# Supplementary Note: Stepwise mutation of an antibody Fv against a bacterial YdhG-like domain-containing protein

The target was a YdhG-like domain-containing protein from Bacteria; the sequence used may be one domain of it. The binder was an antibody Fv, a heavy-chain and a light-chain variable domain. Residues are numbered sequentially along each chain shown.

Target sequence: MTQYKADDLLNAMPDAVAELANRVRLTIMEHTPDCDEATIPAAKSIHYILQGPDYIPGPFLTLALTPRSIKLHFLYGDQLSDPDRLLEGFGGRQRIAAIQSVDDAQHPGLIGLIDQARKLRKR

Starting binder, heavy chain and light chain: VH: QVQLVQSGAEMKKPGASVKVSCKASGYTFTDDYIHWVRQAPGQGLEWMGWINPEDGETNYAQKFQDWVTMTRDTSINTAYMELRLRSDDTAVYYCARGHPHFYDFGFYDWGQGTLVTVSS VL: DIQMTQSPSFLSASVGDRVTITCRASQGIIYMLAWYQQKPGKAPKLLIYAASILQRGVPSRFGGSGSGTEFTLTISSLQPEDFATYYCQQLYLYPLTFGPGTKVEIK

Backbone model:
């Protein structure tokens, strides 16, 4: 299906960024075991897609990488409850969680946001 | 409700530059990228590049890298595309709105287009 | 660069006909494909994104399918207002290339 894998994107990143991005990938996959991962070279990002008849088709999370930053994008972030104030962005629909540490990647508030984002995609 | 309104038609000679404007309304200008796409008469669509209005970062198709400059003015919600013209640059130039990270959403709002005619 | 091709380049059909337009990518693009409609003298209009998802406000007679390298746009019952040129676009790899277009004329 895809010719471009997450490792291809991560191999172009500093080791610290790649390691932390892999922590975020594990958090997402552990808490949404029925999603698929697709890596998009143009966007320098990893899309997470919920499959099956229970979900509205399409991606629900995007992990965007630069050599200096890791950002988890929530497409409908304006609809999420964010009591730990992990999300950035104003106006529009999307919100962004910046990931700067292993603690950020495993934060219970982040896991809560991922779960809410998954539930928004349920039929 | 969302509108992208472009500046009027231009007639230029080879070697001149043109600066096309694209004024946005009906959404938060800095939330989405502005793409520029051109269409030569009777031809298809050609992607030129984008600008991120939030920070001014640009990404140009390699074909245009030395010829195009994209800018914006967030105080008036306006993006600009400036092109050093060659004789084969006659086209309608469009601005279009696209999501910065969910590219699979496509270009969901377009300006009306600006005809730039290059004649010697 | 990813080259996009479309077939047919041109078709003529009657109101009520089912129309199918094919788009092919020179390499796999998963679902990163959009379809646009362009009427003469007008800007393109987004119809389908993510290969198969109908943009808000687009009539349900339009549908998209496919993944990887081959994609289709279908109009289930052609209407007079569907006279236009249809373009696909890949959004997987820069430059974000368009197909050459398919012109649909109503008999």
């Amino acid at each position: 299906m895809t010719q471009y894998k997450a490792d291809d994107l991560l191999n172009a990143m500093p080791d610290a960024v790649a390691e932390l991005a892999n922590r975020v990938r594990l958090t997402i996959m552990e808490h949404t075991p029925d999603c698929d991962e697709a890596t998009i070279p143009a966007a320098k990002s990893i899309h997470y897609i919920l499959q099956g008849p229970d979900y509205i088709p399409g991606p629900f999370l995007t992990l965007a990488l630069t050599p200096r930053s890791i950002k988890l994008h929530f497409l409908y972030g304006d609809q999420l409850s964010d009591p730990d104030r992990l999300l950035e962005g104003f106006g529009g629909r999307q919100r962004i969680a910046a990931i700067q540490s292993v603690d950020d990647a495993q934060h219970p508030g982040l896991i809560g946001l991922i779960d809410q984002a998954r539930k928004l995609r349920k039929r | 409700q969302v509108q992208l309104v472009q500046s009027g038609a231009e007639m230029k000679k080879p070697g001149a530059s043109v600066k096309v404007s694209c004024k946005a309304s009906g959404y938060t200008f800095t939330d989405d990228y502005i793409h520029w796409v051109r269409q030569a008469p009777g031809q298809g669509l050609e992607w030129m590049g984008w600008i991120n209005p939030e920070d001014g970062e640009t990404n140009y198709a390699q074909k245009f890298q030395d010829w195009v400059t994209m800018t914006r003015d967030t105080s008036i919600n306006t993006a600009y595309m400036e092109l050093r013209l060659r004789s084969d640059d006659t086209a309608v130039y469009y601005c279009a709105r696209g999501h910065p990270h969910f590219y699979d959403f496509g270009f969901y709002d377009w300006g009306q287009g600006t005809l730039v005619t290059v004649s010697s | 660069d990813i080259q996009m091709t479309q077939s047919p380049s041109f078709l003529s059909a009657s109101v009520g006909d089912r129309v199918t337009i094919t788009c092919r990518a020179s390499q796999g693009i998963i679902y990163m494909l959009a379809w646009y409609q362009q009427k003469p003298g007008k800007a393109p209009k987004l119809l389908i994104y993510a290969a198969s998802i109908l943009q808000r406000g687009v009539p349900s007679r339009f549908g998209g399918s496919g993944s990887g390298t081959e994609f289709t746009l279908t109009i289930s019952s052609l209407q007079p207002e569907d006279f236009a040129t249809y373009y696909c676009q890949q959004l997987y790899l820069y430059p974000l290339t368009f197909g050459p277009g398919t012109k649909v004329e109503i008999k």

Nothing here was measured: the structures are models, and each effect on binding is a computational verdict drawn from how a structure prediction model judged the interface.

In the starting model, the binder covered a largely nonpolar surface with polar points within it. Light-chain Tyr92, Leu93 and Tyr94, in CDR-L3, lay against target Pro41 and Ala42, while light-chain Ile30 and Met32, in CDR-L1, covered target Ile40. Light-chain Tyr31 hydrogen-bonded to target His47. Heavy-chain CDR-H3 supplied His101, Phe102, Tyr103 and Phe105, which met target residues including Ala43, Thr62, Ala64, His73 and Leu75. At each step, mutations were made in the incumbent, the best design so far, which was replaced only when a variant was predicted to be better.

1. Predicted binding with light-chain tyrosine 94 to arginine worsened greatly, and the starting design remained the incumbent. In CDR-L3, Tyr94 had packed on target Ala42 and hydrogen-bonded to its backbone. With arginine, the model no longer placed the residue with confidence. A plausible reason is that arginine replaced an aromatic ring with a positive charge at a small, nonpolar patch.

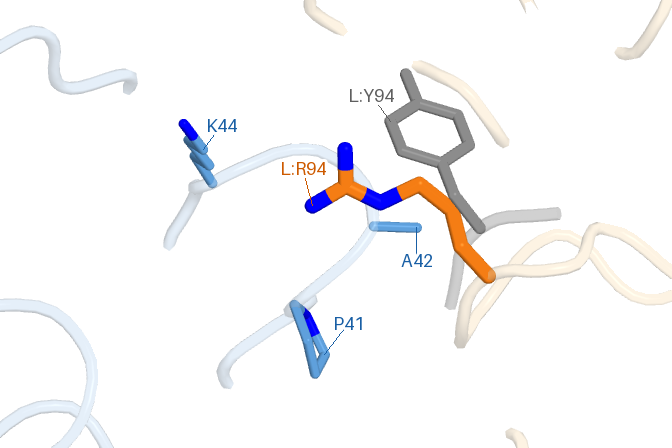
Close-up of light-chain tyrosine 94 to arginine, with the old side chain in gray, the new one in orange and target Pro41, Ala42 and Lys44 in blue. The close-ups each come from a single predicted structure, whose polar contacts are dashed; the description keeps to bonds found in a majority of the models.

2. Within the binder, light-chain tyrosine 31 to phenylalanine (CDR-L1) and serine 52 to asparagine (CDR-L2) were predicted to increase affinity for the target, and the double mutant became the incumbent. Tyr31 had hydrogen-bonded to target His47 and packed on Ile49. Phe31 gave up that bond but packed on Ile49, Pro57, Gly58 and Pro59. Ser52 had made no steady contact, whereas Asn52 hydrogen-bonded to the Pro57 backbone and to Arg121. The pose also shifted, so the gain cannot be divided between the mutations. It may reflect a nonpolar ring on a nonpolar surface together with new polar contacts.

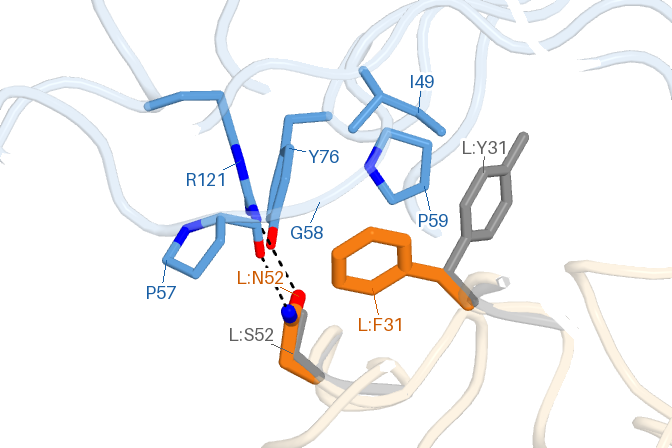
Close-up of light-chain tyrosine 31 to phenylalanine and serine 52 to asparagine, with the old binder laid onto the new pose and target Ile49, Pro57, Gly58, Pro59, Tyr76 and Arg121 drawn.

3. The effect of heavy-chain histidine 101 to serine and phenylalanine 102 to leucine, with light-chain leucine 91 to tyrosine, was predicted to be a large reduction in binding relative to the incumbent, which was kept. In CDR-H3, His101 had packed on target Ala64 and Thr66; Ser101 instead made a backbone hydrogen bond to Ser45. Leu102 kept Thr62 and His73 but lost Leu75 and Gln94. Residue 91, in CDR-L3, touched the target only lightly either way. Smaller side chains at 101 and 102 probably left less surface covered, though the three mutations cannot be separated.

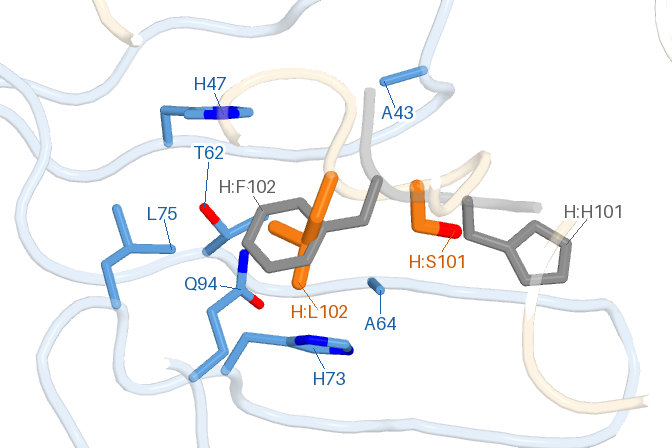
Close-up of heavy-chain histidine 101 to serine and phenylalanine 102 to leucine, with target Ala43, His47, Thr62, Ala64, His73, Leu75 and Gln94 drawn.

4. When heavy-chain phenylalanine 105 to tyrosine and light-chain leucine 93 to alanine were introduced into the incumbent, binding to the target was predicted to be weakened, and the incumbent stood. Phe105, in CDR-H3, had packed on target Gln94. Tyr105 kept that contact, added packing on His73 and Leu75, and hydrogen-bonded to His73. In CDR-L3, Leu93 had packed on Pro41, while Ala93 made only a slight contact with Ala42. The lost nonpolar surface at 93 may have outweighed the gains at 105, but the pair was not separated.

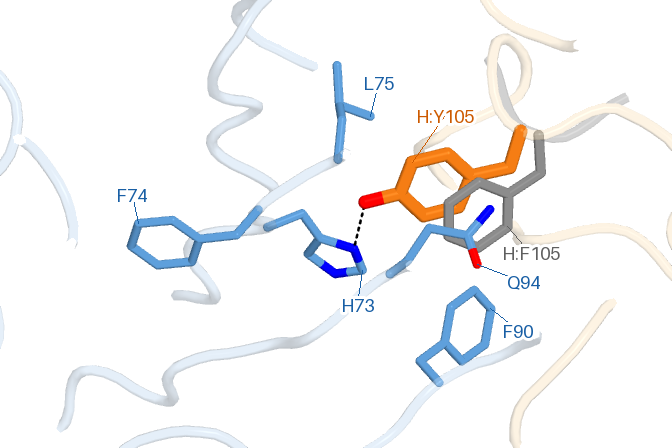
Close-up of heavy-chain phenylalanine 105 to tyrosine, with target His73, Phe74, Leu75, Phe90 and Gln94 drawn.

5. Predicted binding with light-chain leucine 91 to arginine worsened, and the mutation was not carried forward. Both residues only grazed target Ile40 and Ala42, so the direct contacts of position 91 do not explain the result. The changes lay in CDR-H3: heavy-chain Tyr103 left Ala42 and Ala43 for His73 and Gln94, and heavy-chain Asp104 lost its packing on His47. The mutation may therefore have acted indirectly, by disturbing that loop.

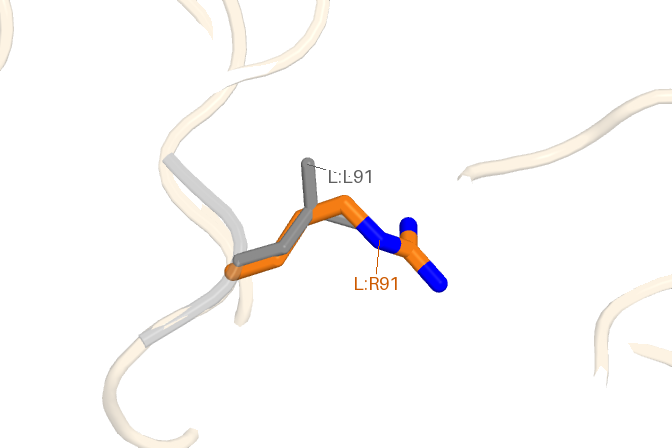
Close-up of light-chain leucine 91 to arginine, with no target residue close enough to be drawn.

6. Within the binder, light-chain tyrosine 49 to glutamate, asparagine 52 to glycine and isoleucine 53 to leucine were predicted to decrease affinity for the target, leaving the incumbent in place. Tyr49, a framework residue, had lightly touched target Leu75, Arg93 and Gln94; Glu49 made no steady contact. Gly52 lost both hydrogen bonds of Asn52, to the Pro57 backbone and to Arg121. In CDR-L2, residue 53 kept Tyr76 but exchanged Leu75 for Arg93. Glycine has no side chain with which to replace the lost hydrogen bonds, a likely contributor, although the other mutations may also have mattered.

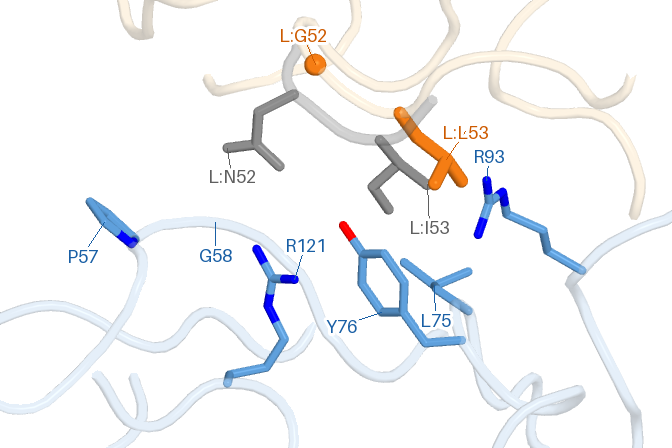
Close-up of light-chain asparagine 52 to glycine and isoleucine 53 to leucine, with target Pro57, Gly58, Leu75, Tyr76, Arg93 and Arg121 drawn.

7. The effect of heavy-chain phenylalanine 102 to leucine, with light-chain tyrosine 92 to tryptophan and tyrosine 94 to alanine, was predicted to be a large reduction in binding relative to the incumbent, which was retained. Phe102 had packed on target Thr62, His73, Leu75 and Gln94. Tyr92 had packed on Ile40 and Pro41 and paired with Ala42 backbone to backbone, next to the contacts of Tyr94. The model could not place any of the three new residues reliably, so the contacts cannot show which mutation did the harm.

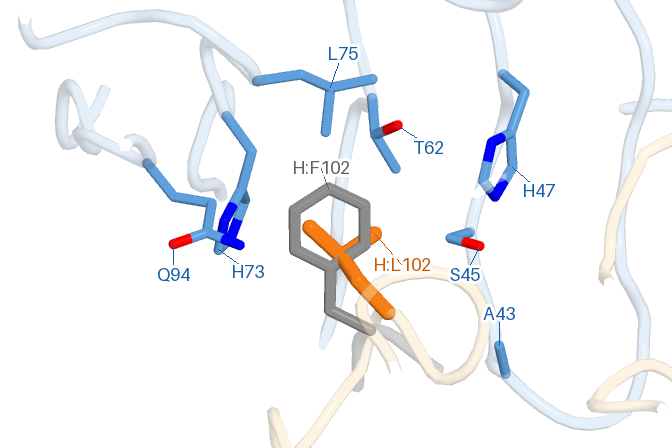
Close-up of heavy-chain phenylalanine 102 to leucine, with target Ala43, Ser45, His47, Thr62, His73, Leu75 and Gln94 drawn.

8. When heavy-chain phenylalanine 102 to serine and tyrosine 103 to phenylalanine, with light-chain tyrosine 49 to phenylalanine, were introduced into the incumbent, binding to the target was predicted to be improved, and the triple mutant became the incumbent. Ser102 kept only the packing on target His73. Phe103 covered Ala42 and Ala43 just as Tyr103 had, and Phe49 packed on Arg93 and Gln94, where Tyr49 had made only light contact. Heavy-chain Asp104 gained a hydrogen bond to His47 and packing on Leu75. The smaller Ser102 may have given Asp104 room, but no single mutation can be credited.

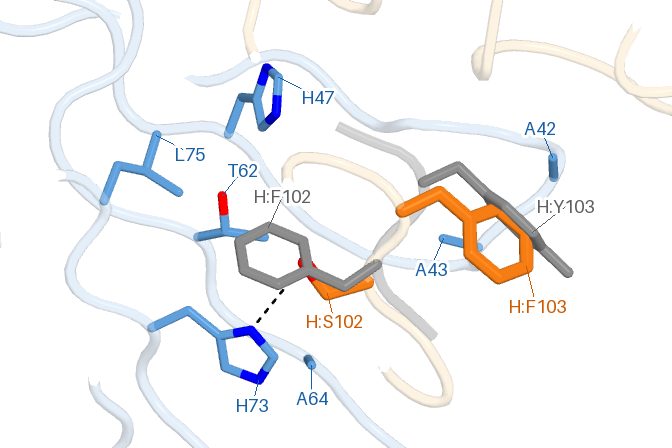
Close-up of heavy-chain phenylalanine 102 to serine and tyrosine 103 to phenylalanine, with target Ala42, Ala43, His47, Thr62, Ala64, His73 and Leu75 drawn.

9. Predicted binding with heavy-chain phenylalanine 105 to serine improved, and this variant became the incumbent. Phe105 had packed on target His73, Leu75 and Gln94. Ser105 gave up that packing and hydrogen-bonded to Gln94, while heavy-chain His99 lost its packing on His73. As the only mutation in the step, it can be credited with the gain. A small, polar side chain probably suited the polar Gln94 better than a large nonpolar ring.

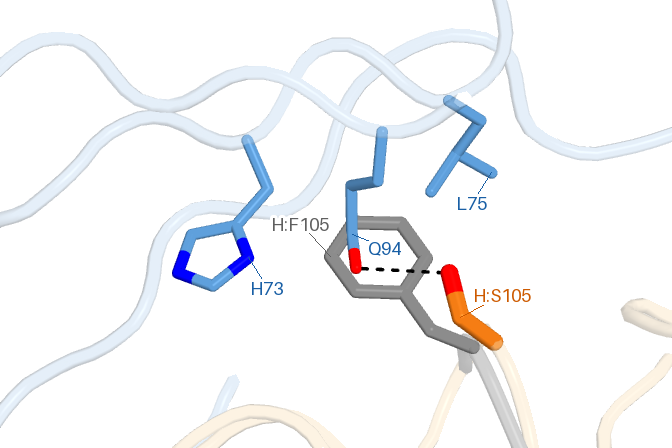
Close-up of heavy-chain phenylalanine 105 to serine, with target His73, Leu75 and Gln94 drawn.

10. Within the binder, heavy-chain proline 100 to leucine, with light-chain phenylalanine 31 to tyrosine and phenylalanine 49 to leucine, was predicted to decrease affinity for the target greatly, and the incumbent was kept. Residue 100, in CDR-H3, made only slight contacts before and after. Tyr31 regained the hydrogen bond to target His47 but lost Pro57 and Gly58, and Leu49 lost the packing of Phe49 on Arg93. The pose shifted as well. Loss of aromatic surface at 49 may have contributed, but the three effects cannot be separated.

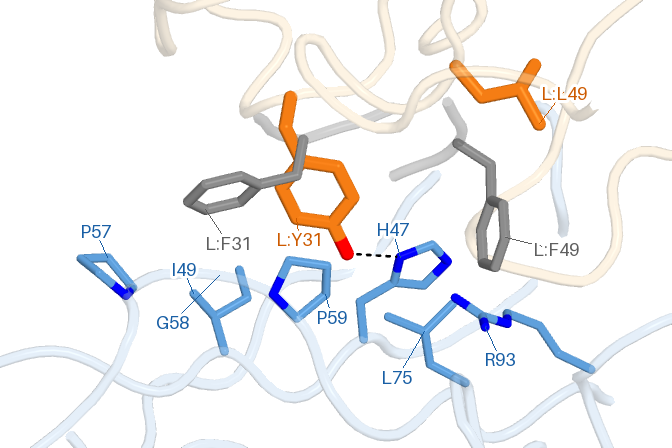
Close-up of light-chain phenylalanine 31 to tyrosine and phenylalanine 49 to leucine, with target His47, Ile49, Pro57, Gly58, Pro59, Leu75 and Arg93 drawn.

11. The effect of light-chain asparagine 52 to tyrosine was predicted to be a large reduction in binding relative to the incumbent, which remained unchanged. Asn52 had hydrogen-bonded to the target Pro57 backbone and to Arg121. Tyr52 packed on Pro57 but made neither hydrogen bond. Since this was the only mutation, the predicted loss belongs to it; the bulkier aromatic residue was probably a poor substitute for a compact, polar one.

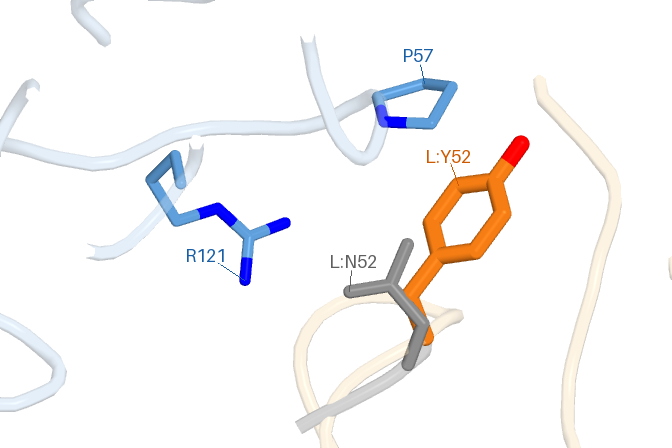
Close-up of light-chain asparagine 52 to tyrosine, with target Pro57 and Arg121 drawn.

12. When light-chain phenylalanine 31 to tyrosine and asparagine 52 to serine were introduced into the incumbent, binding to the target was predicted to be greatly weakened, and neither mutation was kept. The pair restored the starting residues at both positions. Tyr31 again hydrogen-bonded to target His47 but lost Pro57 and Gly58, while Ser52 made only slight contact with Pro57 and Arg121. The shorter serine probably could not replace the hydrogen bonds of asparagine. The result agrees with step 2, but again only for the pair.

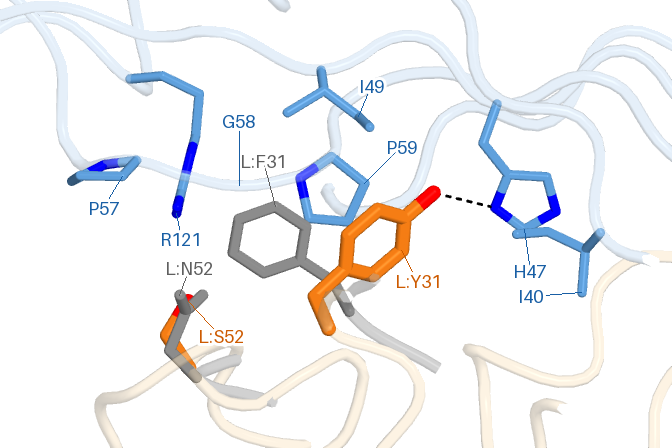
Close-up of light-chain phenylalanine 31 to tyrosine and asparagine 52 to serine, with target Ile40, His47, Ile49, Pro57, Gly58, Pro59 and Arg121 drawn.

13. Predicted binding with heavy-chain serine 105 to leucine and light-chain leucine 93 to aspartate worsened greatly, so the incumbent stayed. Leu105 packed on target Gln94 but could not keep the hydrogen bond made by Ser105. Asp93 still packed on Pro41, though it placed a charge against a nonpolar residue. Heavy-chain Ser102 gained a hydrogen bond to Gln94, while Asp104 lost its hydrogen bond to His47. The exchange of polar for nonpolar at 105 may have been unfavorable, but the share of each mutation is unknown.

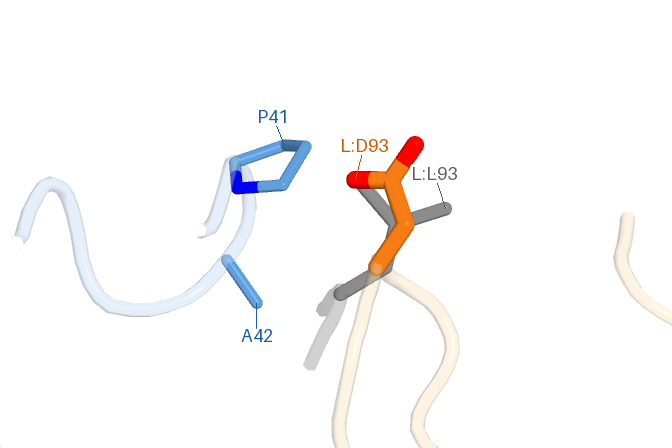
Close-up of light-chain leucine 93 to aspartate, with target Pro41 and Ala42 drawn.

14. Within the binder, heavy-chain serine 102 to phenylalanine, phenylalanine 103 to tyrosine and serine 105 to leucine were predicted to decrease affinity for the target greatly, and the incumbent was retained. Phe102 packed on target Leu61, Thr62, His73 and Leu75, more than Ser102 had reached, and Tyr103 kept Ala42 and Ala43. Leu105 packed on Leu75 but lost the hydrogen bond to Gln94. The pose shifted, and heavy-chain Asp104 lost its hydrogen bonds to His47 and Thr62. Added nonpolar packing probably did not make up for the lost polar contacts.

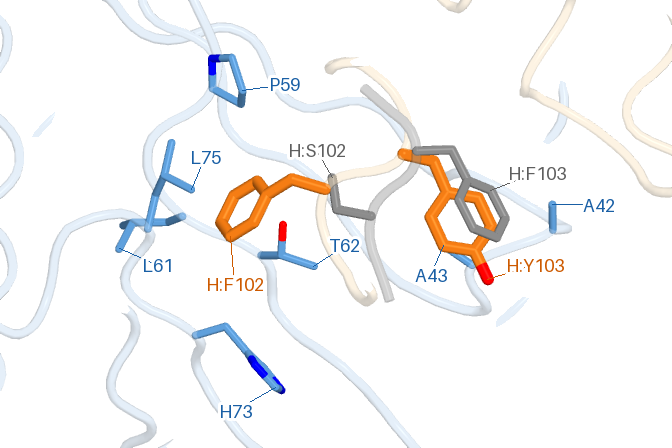
Close-up of heavy-chain serine 102 to phenylalanine and phenylalanine 103 to tyrosine, with the old binder laid onto the new pose and target Ala42, Ala43, Pro59, Leu61, Thr62, His73 and Leu75 drawn.

The best design overall was the variant from step 9. It carried heavy-chain Ser102, Phe103 and Ser105 and light-chain Phe31, Phe49 and Asn52, and was predicted to bind far better than the starting design, with a confidently modelled interface.

Final binder, heavy chain and light chain: VH: QVQLVQSGAEMKKPGASVKVSCKASGYTFTDDYIHWVRQAPGQGLEWMGWINPEDGETNYAQKFQDWVTMTRDTSINTAYMELRLRSDDTAVYYCARGHPHSFDSGFYDWGQGTLVTVSS VL: DIQMTQSPSFLSASVGDRVTITCRASQGIIFMLAWYQQKPGKAPKLLIFAANILQRGVPSRFGGSGSGTEFTLTISSLQPEDFATYYCQQLYLYPLTFGPGTKVEIK

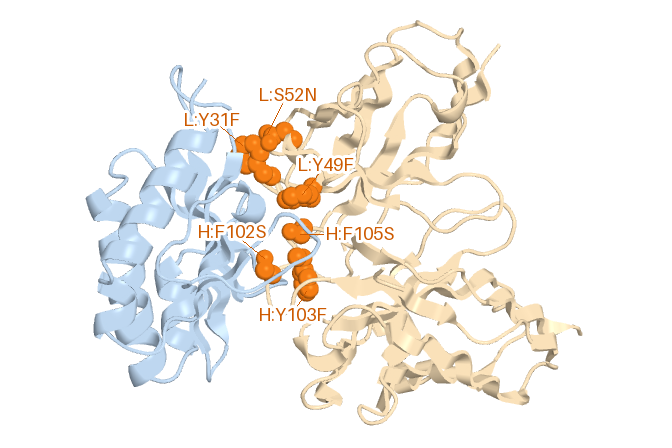
The whole final complex, with the target in pale blue, the binder in pale orange and the side chains that differ from the start shown as orange spheres.

What this target wants from a binder, as far as the predictions show, is nonpolar cover with small polar groups at defined points. In the light chain, they favor tyrosine at 94 against target Ala42, with arginine clearly disfavored. Tyr92 and Leu93 line the same patch, and their replacements failed only in combinations. Asparagine at 52 is well supported, since tyrosine alone was much worse and glycine and serine fell in combinations; its partners are the Pro57 backbone and Arg121. Phenylalanine is favored at 31, over Ile49 and Pro57 to Pro59, and at 49, against Arg93, although neither was tested alone. Arginine at 91 is best avoided, even though that residue hardly meets the target.

In CDR-H3, the predictions favor a small, polar serine at 105, beside Gln94. Phenylalanine was worse there in a direct comparison, and tyrosine and leucine appeared only in weaker combinations. Serine at 102 and phenylalanine at 103 belong to the best design, but their separate effects are unresolved. Asp104 was never mutated, yet its contacts with His47 were lost in several weaker variants, so neighboring mutations should leave it undisturbed. The predictions also warn against judging a mutation by added packing alone: bulkier residues at heavy-chain 102 and 105 gained nonpolar contacts in step 14, and the variant was still predicted to be much weaker.